Binder edits against 50S ribosomal protein L29

The target is 50S ribosomal protein L29 from Gordonia.

Target sequence: MATKPQNVRSGVAGPANVSRPDRAELMSRAQSLLAQLTEIEERLQVAQKDGGLSGKAKVSDLTAKRDSVLRTLAALEKAKRALEPA

Starting binder: NARKRRRIRELRRKIRRNKQTIKDFKIAIPFLKFFLRQSIALARKHGDYSHATIALIKLIKHIIKSAKREIIELKQAIVDAKEEIAELEAELA

Here is the predicted structure of the unmutated complex.
């Protein structure tokens, strides 16, 4: 606890106060996740053209990765909502 | 018997996991729609309809469709699991 950075934003945060810098950071993280999703989607399109058993295995793996990134994006949206009072 | 009860517990865990994934995707989809609207608005503002810009917009649309399809498939998997549980419970009764 004491050796971890006491985030200045958490020290300043009343319930409503963290929206500006934390919002920008959360949006930057969301854009990174979107970039990952677009890369996965491009790779999915290639894997679907392969066909066969190898192509199906790649599609299954890439789909699991896409779903994981979507779960992370959902967690990020929940964190963003927790920074806003209502 | 013990094997049937173990299978029921496995199916209930699967139902719980699928419900959580559906909840997460229902949160992620509006966030993706926000990015889609922003990408379209930027393209219109700058008059930028390059192949790269259009490809990005199409990819975001496809990701949203894939997430919606996955929700439908997860809901069907929950229905199927509940039906199997009901059959197993009837066999145990």
């Amino acid at each position: 606890m004491a050796t971890k950075p006491q985030n200045v934003r958490s020290g300043v945060a009343g319930p409503a106060n963290v929206s500006r810098p934390d919002r920008a950071e959360l949006m930057s993280r969301a854009q990174s996740l979107l970039a990952q999703l677009t890369e996965i989607e491009e790779r999915l399109q290639v894997a679907q053209k392969d066909g066969g058993l190898s192509g199906k295995a790649k599609v299954s793996d890439l789909t699991a990765k896409r779903d994981s990134v979507l779960r992370t994006l959902a967690a990020l949206e929940k964190a963003k909502r927790a920074l806003e009072p209502a | 018997n013990a094997r049937k009860r173990r299978r029921i517990r496995e199916l209930r865990r699967k139902i719980r996991r699928n419900k959580q994934t559906i909840k997460d995707f229902k949160i992620a989809i509006p966030f993706l729609k926000f990015f889609l609207r922003q990408s379209i608005a930027l393209a219109r503002k700058h008059g930028d309809y390059s192949h790269a810009t259009i490809a990005l917009i199409k990819l975001i649309k496809h990701i949203i469709k894939s997430a919606k399809r996955e929700i439908i498939e997860l809901k069907q998997a929950i229905v199927d699991a509940k039906e199997e549980i009901a059959e197993l419970e009837a066999e145990l009764a």

All structures and outcomes here are computed predictions, and none is a laboratory measurement.

1. Problem: The starting binder is the template, the best design so far. Its Glu70, on helix 2, lies near the target's similarly charged Asp67. What does Glu70Tyr do? Solution: The edit is computed to be unfavorable and is dropped. No reliable binding arrangement emerges, so removing the apparent repulsion seems insufficient in this template.

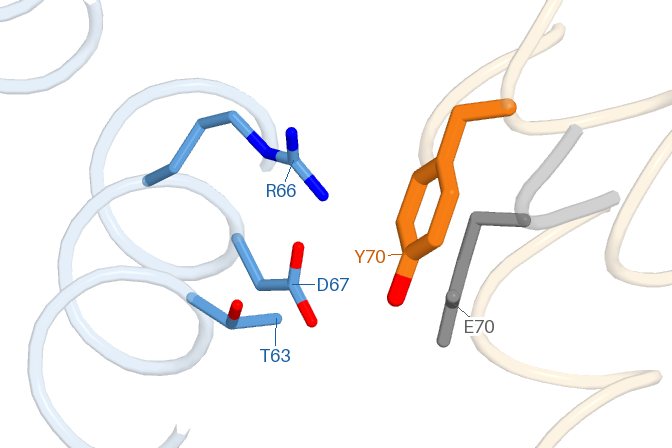
Glu70Tyr, with the old side chain gray, the new one orange, and target Thr63, Arg66 and Asp67 blue. Throughout, dashed lines are the polar contacts of just the one model drawn; some don't hold up in repeat predictions, and the text doesn't count them.

2. Problem: Binder Ile27, on helix 1, rests against target Ala74, Glu77 and Lys78. How does Ile27Gln fare? Solution: It is computed to be unfavorable, so Ile27 stays. The binder's placement becomes uncertain. Isoleucine may cover the alanine and the carbon stems of the charged residues better than polar glutamine can.

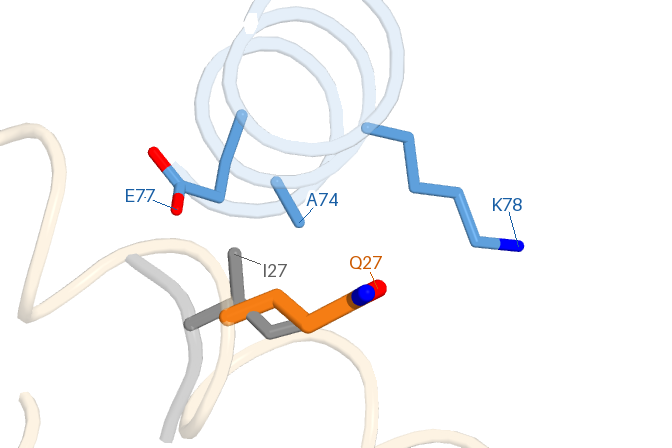
Ile27Gln beside target Ala74, Glu77 and Lys78.

3. Problem: Binder Ala28, on helix 1, grazes target Leu70, Leu73 and Ala74, while Leu56, on helix 2, grazes target Thr38. What follows from Ala28Glu/Leu56Lys? Solution: The pair is computed to be strongly unfavorable and is discarded. No dependable complex is predicted. Burying glutamate among leucines could be costly, although the lysine may also contribute.

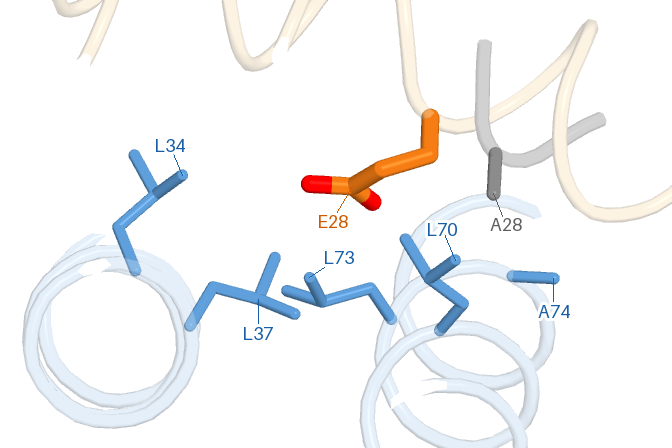
Ala28Glu with target Leu34, Leu37, Leu70, Leu73 and Ala74.

4. Problem: Binder Phe25, on helix 1, lies against target Asp67 and Leu70. What does adding a hydroxyl through Phe25Tyr do? Solution: This design is computed to be favorable and becomes the template. Tyr25 keeps those contacts and hydrogen-bonds to Asp67, probably suiting a spot that is partly oily and partly polar. Elsewhere, binder Ala28 settles against target Leu73, and binder Phe34 against target Lys80. Binder Phe31 loses target Met27, and binder Leu59 loses target Glu41 and Glu42.

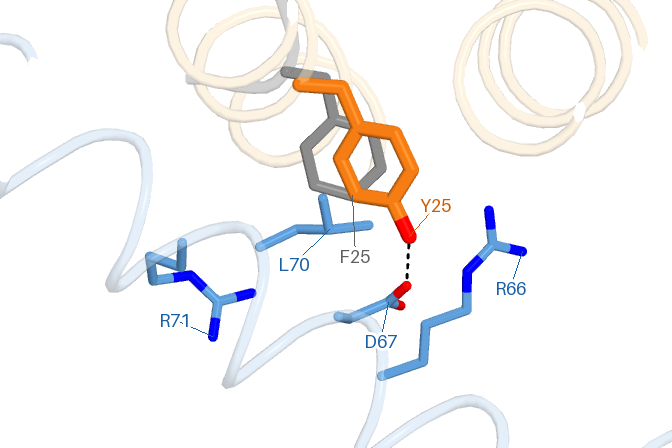
Phe25Tyr among target Arg66, Asp67, Leu70 and Arg71.

5. Problem: Binder Tyr25 hydrogen-bonds to target Asp67 and touches target Leu70, while Ala67, on helix 2, brushes target Arg66. How does Tyr25Leu/Ala67Val compare? Solution: It is computed to be strongly unfavorable, and the template stands. The binder finds no clear position. Losing the ring and hydroxyl is a plausible cause, but the valine's effect cannot be separated.

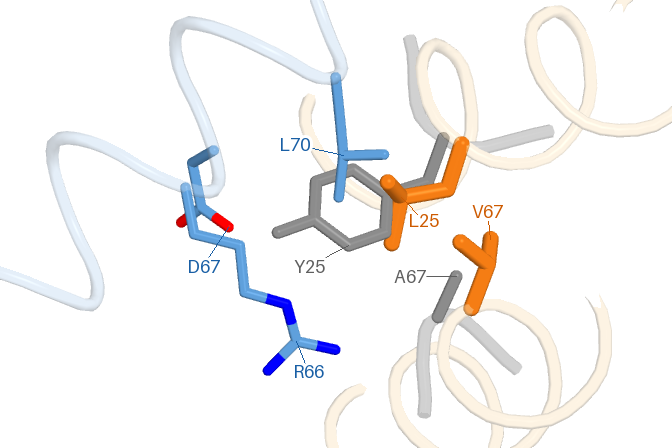
Tyr25Leu/Ala67Val near target Arg66, Asp67 and Leu70.

6. Problem: Binder Phe35, on helix 1, covers target Met27, Ala30, Gln31 and Leu34, and Ile63, on helix 2, meets target Leu37. What about Phe35Glu/Ile63Pro? Solution: Computed to be strongly unfavorable, the pair is set aside. Its contacts are uncertain. Glutamate puts charge on a largely nonpolar patch and proline tends to break helices, so either could be responsible.

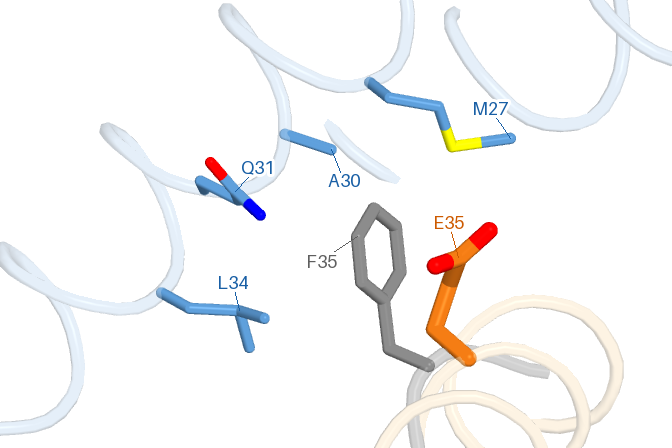
Phe35Glu, overlaid on the template's pose, with target Met27, Ala30, Gln31 and Leu34.

7. Problem: Binder Ala28 sits against target Leu70, Leu73 and Ala74. A turn along, Phe31 contacts target Ala30, Leu73, Leu76, Glu77 and Lys80. What does Ala28Val/Phe31Ile do? Solution: The design is computed to be strongly unfavorable and is not kept. It has no well-defined fit. Both positions remain hydrophobic, which suggests that shape matters: valine may crowd its site, or isoleucine may lack the ring's reach.

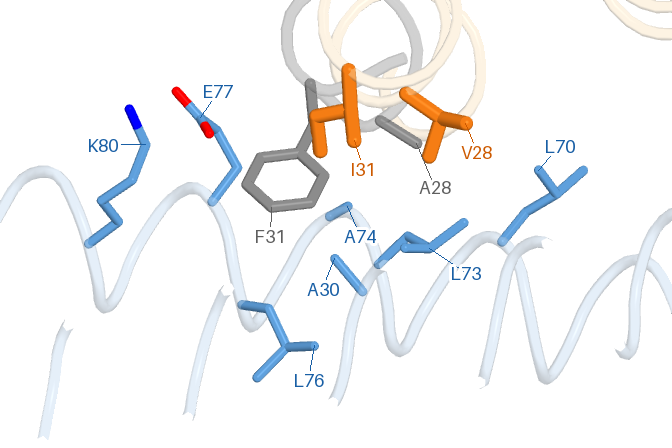
Ala28Val/Phe31Ile facing target Ala30, Leu70, Leu73, Ala74, Leu76, Glu77 and Lys80.

8. Problem: Binder Ile63 leans on target Leu37. How does Ile63Glu fare? Solution: The edit is computed to be strongly unfavorable, leaving the template unchanged. The complex cannot be modelled with confidence. A negative charge probably sits poorly beside target Leu37 and may repel nearby target Glu41.

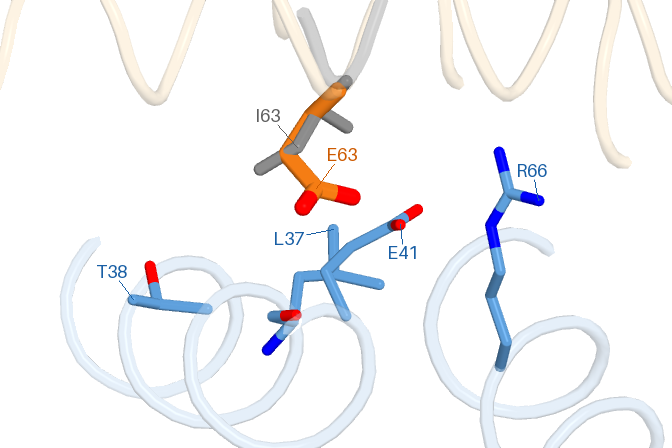
Ile63Glu, overlaid on the template's pose, with target Leu37, Thr38, Glu41 and Arg66.

9. Problem: Binder Asp24, on helix 1, forms a salt bridge with target Arg71, and binder Ala67 lightly meets target Arg66. What comes of Asp24Ser/Ala67Ser? Solution: The pair is computed to be unfavorable and is dropped. Ser24 touches target Leu70 instead, and Ser67 has no consistent partner. Binder Tyr25 loses its hydrogen bond to target Asp67, and binder Leu32 leaves target Leu73. The missing salt bridge may matter, but neither edit is tested alone.

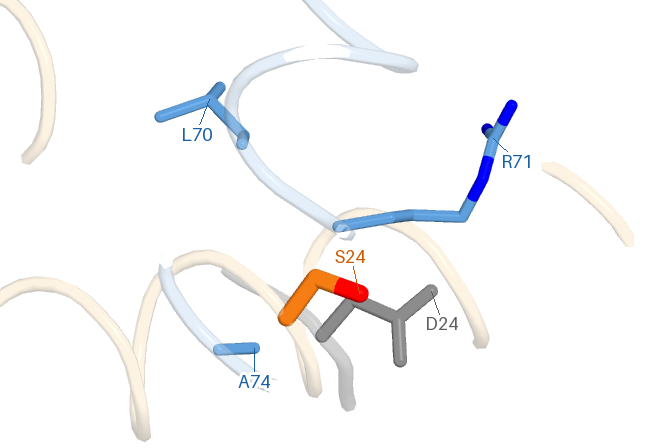
Asp24Ser near target Leu70, Arg71 and Ala74.

10. Problem: Binder Phe34, on helix 1, lies along target Lys80. What happens with Phe34Glu? Solution: It is computed to be strongly unfavorable and is not adopted. No trustworthy placement results. Glutamate could in principle pair with lysine, but a broad nonpolar surface appears more useful here.

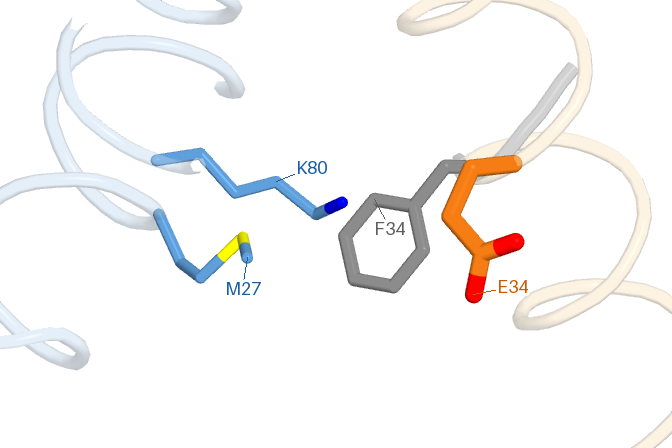
Phe34Glu, overlaid on the template's pose, with target Met27 and Lys80.

11. Problem: Binder Leu32, on helix 1, touches target Leu73. How does Leu32Asp compare? Solution: Leu32 stays, because the edit is computed to be strongly unfavorable. The binding geometry is unresolved. Short, charged aspartate probably gives up the leucine contact and pays a price for shedding water.

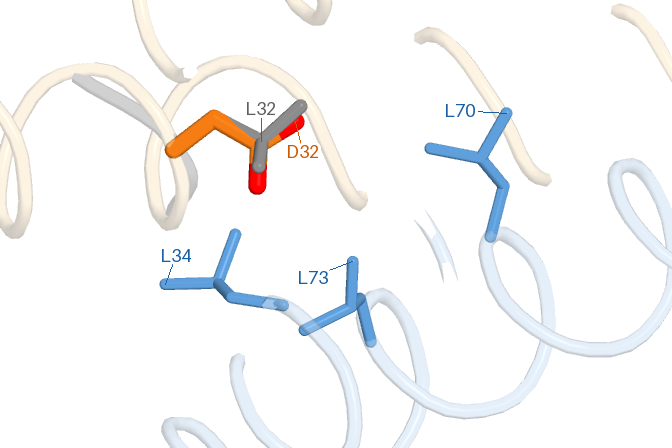
Leu32Asp, overlaid on the template's pose, with target Leu34, Leu70 and Leu73.

12. Problem: Binder Ala28 nestles against target Leu70, Leu73 and Ala74, and binder Phe34 meets target Lys80. What does Ala28Ile/Phe34Ile do? Solution: This design is computed to be strongly unfavorable, and the template holds. No convincing complex appears. Extra bulk at position 28, loss of the ring at position 34, or both could explain it.

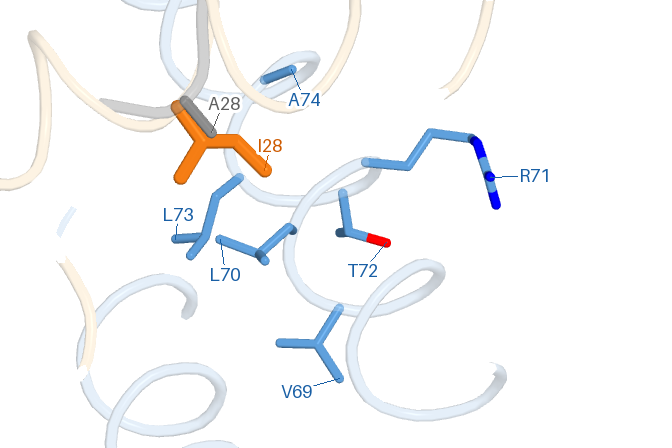
Ala28Ile, overlaid on the template's pose, with target residues Val69 through Ala74.

13. Problem: Binder Ile27 contacts target Ala74, Glu77 and Lys78. What is the effect of Ile27His? Solution: The edit is computed to be strongly unfavorable and is discarded. Histidine's contacts cannot be assigned reliably. Taken with Ile27Gln, this suggests that the site prefers a nonpolar side chain despite its charged neighbors.

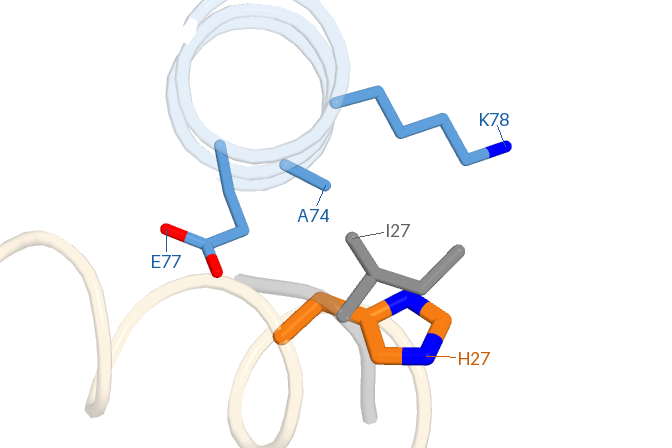
Ile27His beside target Ala74, Glu77 and Lys78.

14. Problem: In the template carrying Tyr25, binder Glu70 has no consistent target contact. How does Glu70Tyr fare here? Solution: It is computed to be strongly favorable and gives the new template. Tyr70 rests on target Thr63, perhaps extending the interface. The same edit is unfavorable in design 1, and the backgrounds differ only at binder position 25. Tyr25 may therefore hold the binder where Tyr70 can be useful.

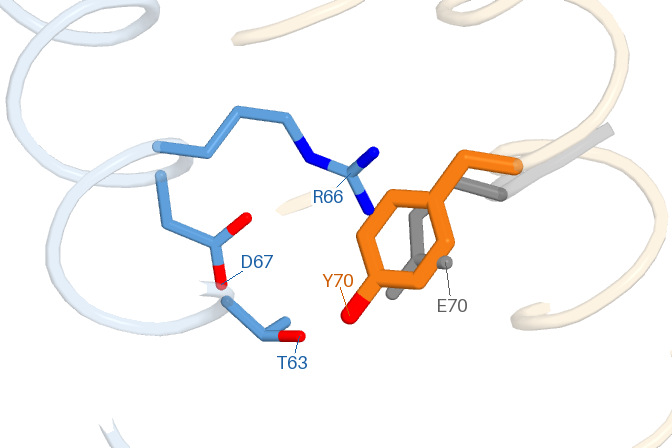
Glu70Tyr with target Thr63, Arg66 and Asp67.

15. Problem: Binder Thr21, on helix 1, only skims target Asp67. What does Thr21His do? Solution: The edit is computed to be strongly unfavorable, so Thr21 remains. His21 presses against Asp67 and hydrogen-bonds to target Arg71, but binder Ile27, Ala28 and Phe34 lose target Lys78, Leu70 and Met27, respectively. The local gain may come at the cost of shifting the rest of the helix.

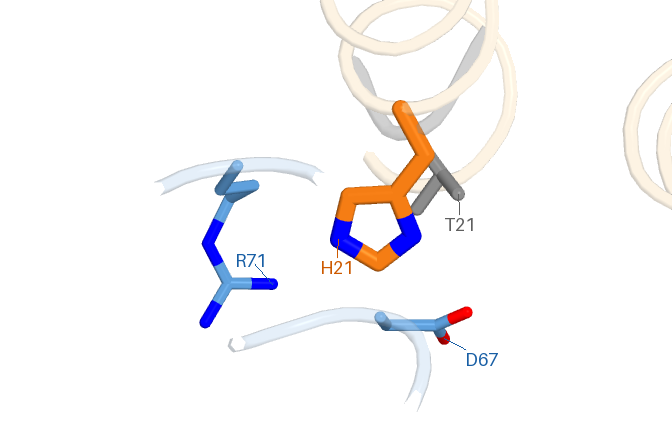
Thr21His near target Asp67 and Arg71.

16. Problem: Binder Phe34 now touches target Arg23, Met27 and Lys80, and binder Ile63 touches target Leu37. What follows from Phe34Trp/Ile63His? Solution: The pair is computed to be favorable, and both edits enter the template. Trp34 keeps the old partners and adds target Leu26. His63 meets target Leu34, Leu37 and Glu41 and hydrogen-bonds to target Thr38 and Glu41. Binder His62 also bonds to Glu41, while binder Leu59 and Tyr70 lose target Thr38 and Thr63, respectively. Wider aromatic coverage and the new hydrogen bonds may both help, though their shares are unknown.

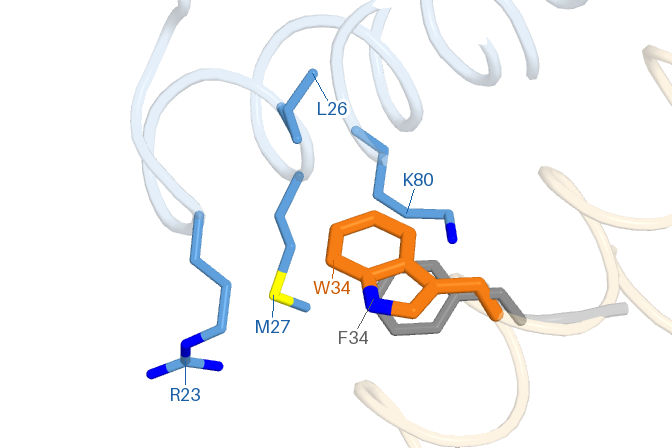
Phe34Trp among target Arg23, Leu26, Met27 and Lys80.

17. Problem: Binder Ala28 contacts target Leu70, Leu73 and Ala74. Binder Phe31 lies among target Leu26, Ala30, Leu73, Leu76, Glu77 and Lys80, with a backbone hydrogen bond to Glu77. How does Ala28Leu/Phe31Trp fare? Solution: It is computed to be strongly unfavorable and is dropped. Leu28 retains only Leu73. Trp31 bonds to the backbone of Leu76 but loses Leu26, Leu73 and the Glu77 bond. Binder Trp34 gains target Glu84 and binder His63 bonds to the backbone of target Leu34, yet binder Asp24 and Tyr25 lose target Arg71 and Asp67. The combined bulk may pry that part of helix 1 away.

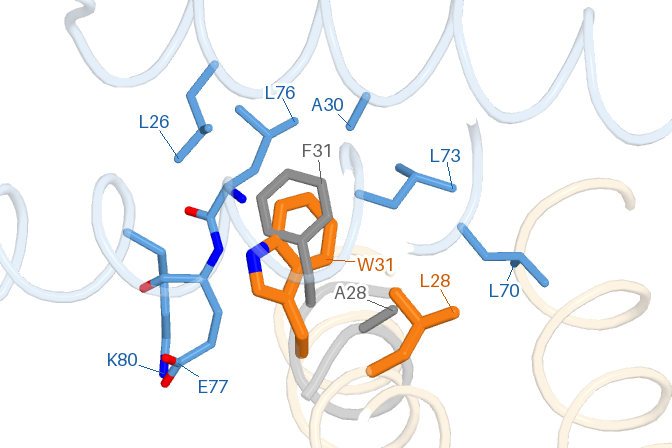
Ala28Leu/Phe31Trp facing target Leu26, Ala30, Leu70, Leu73, Leu76, Glu77 and Lys80.

The best overall is design 16, carrying Phe25Tyr/Phe34Trp/Ile63His/Glu70Tyr. It is computed to be strongly favorable relative to the start, and its interface is predicted with confidence.

Final binder: NARKRRRIRELRRKIRRNKQTIKDYKIAIPFLKWFLRQSIALARKHGDYSHATIALIKLIKHHIKSAKRYIIELKQAIVDAKEEIAELEAELA

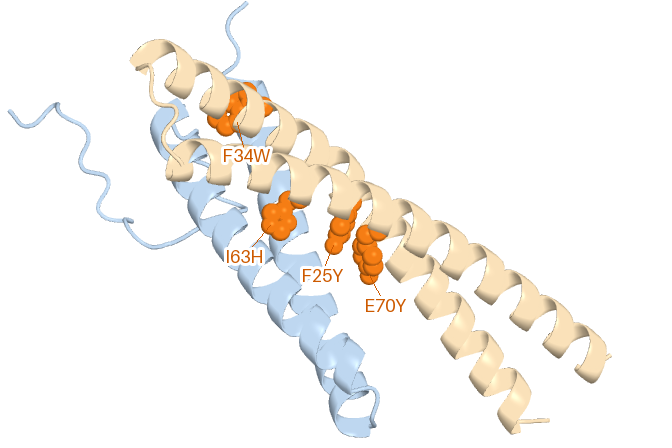
The final complex, with the target pale blue, the binder pale orange, and side chains that differ from the start as orange spheres.

The predictions favor a closely fitted hydrophobic face on binder helix 1. Nonpolar Ile27 and Leu32 and small Ala28 meet the target around Leu73 and Ala74, while aromatic Phe31, Trp34 and Phe35 cover the patch around target Leu26, Met27 and Ala30. At the polar edge, they favor binder Tyr25 bonding to target Asp67, and possibly binder Asp24 beside target Arg71. On helix 2, they favor Tyr70 when Tyr25 is present, its ring finally resting on target Arg66. They also favor binder His63, tested only together with Trp34, bonding to target Thr38 and Glu41.

The same predictions argue against acidic side chains at binder positions 32, 34 and 63, polar replacements at 27, and histidine at 21. Enlarging Ala28 or replacing Phe31 or Phe35 also looks risky, although that evidence comes only from paired edits.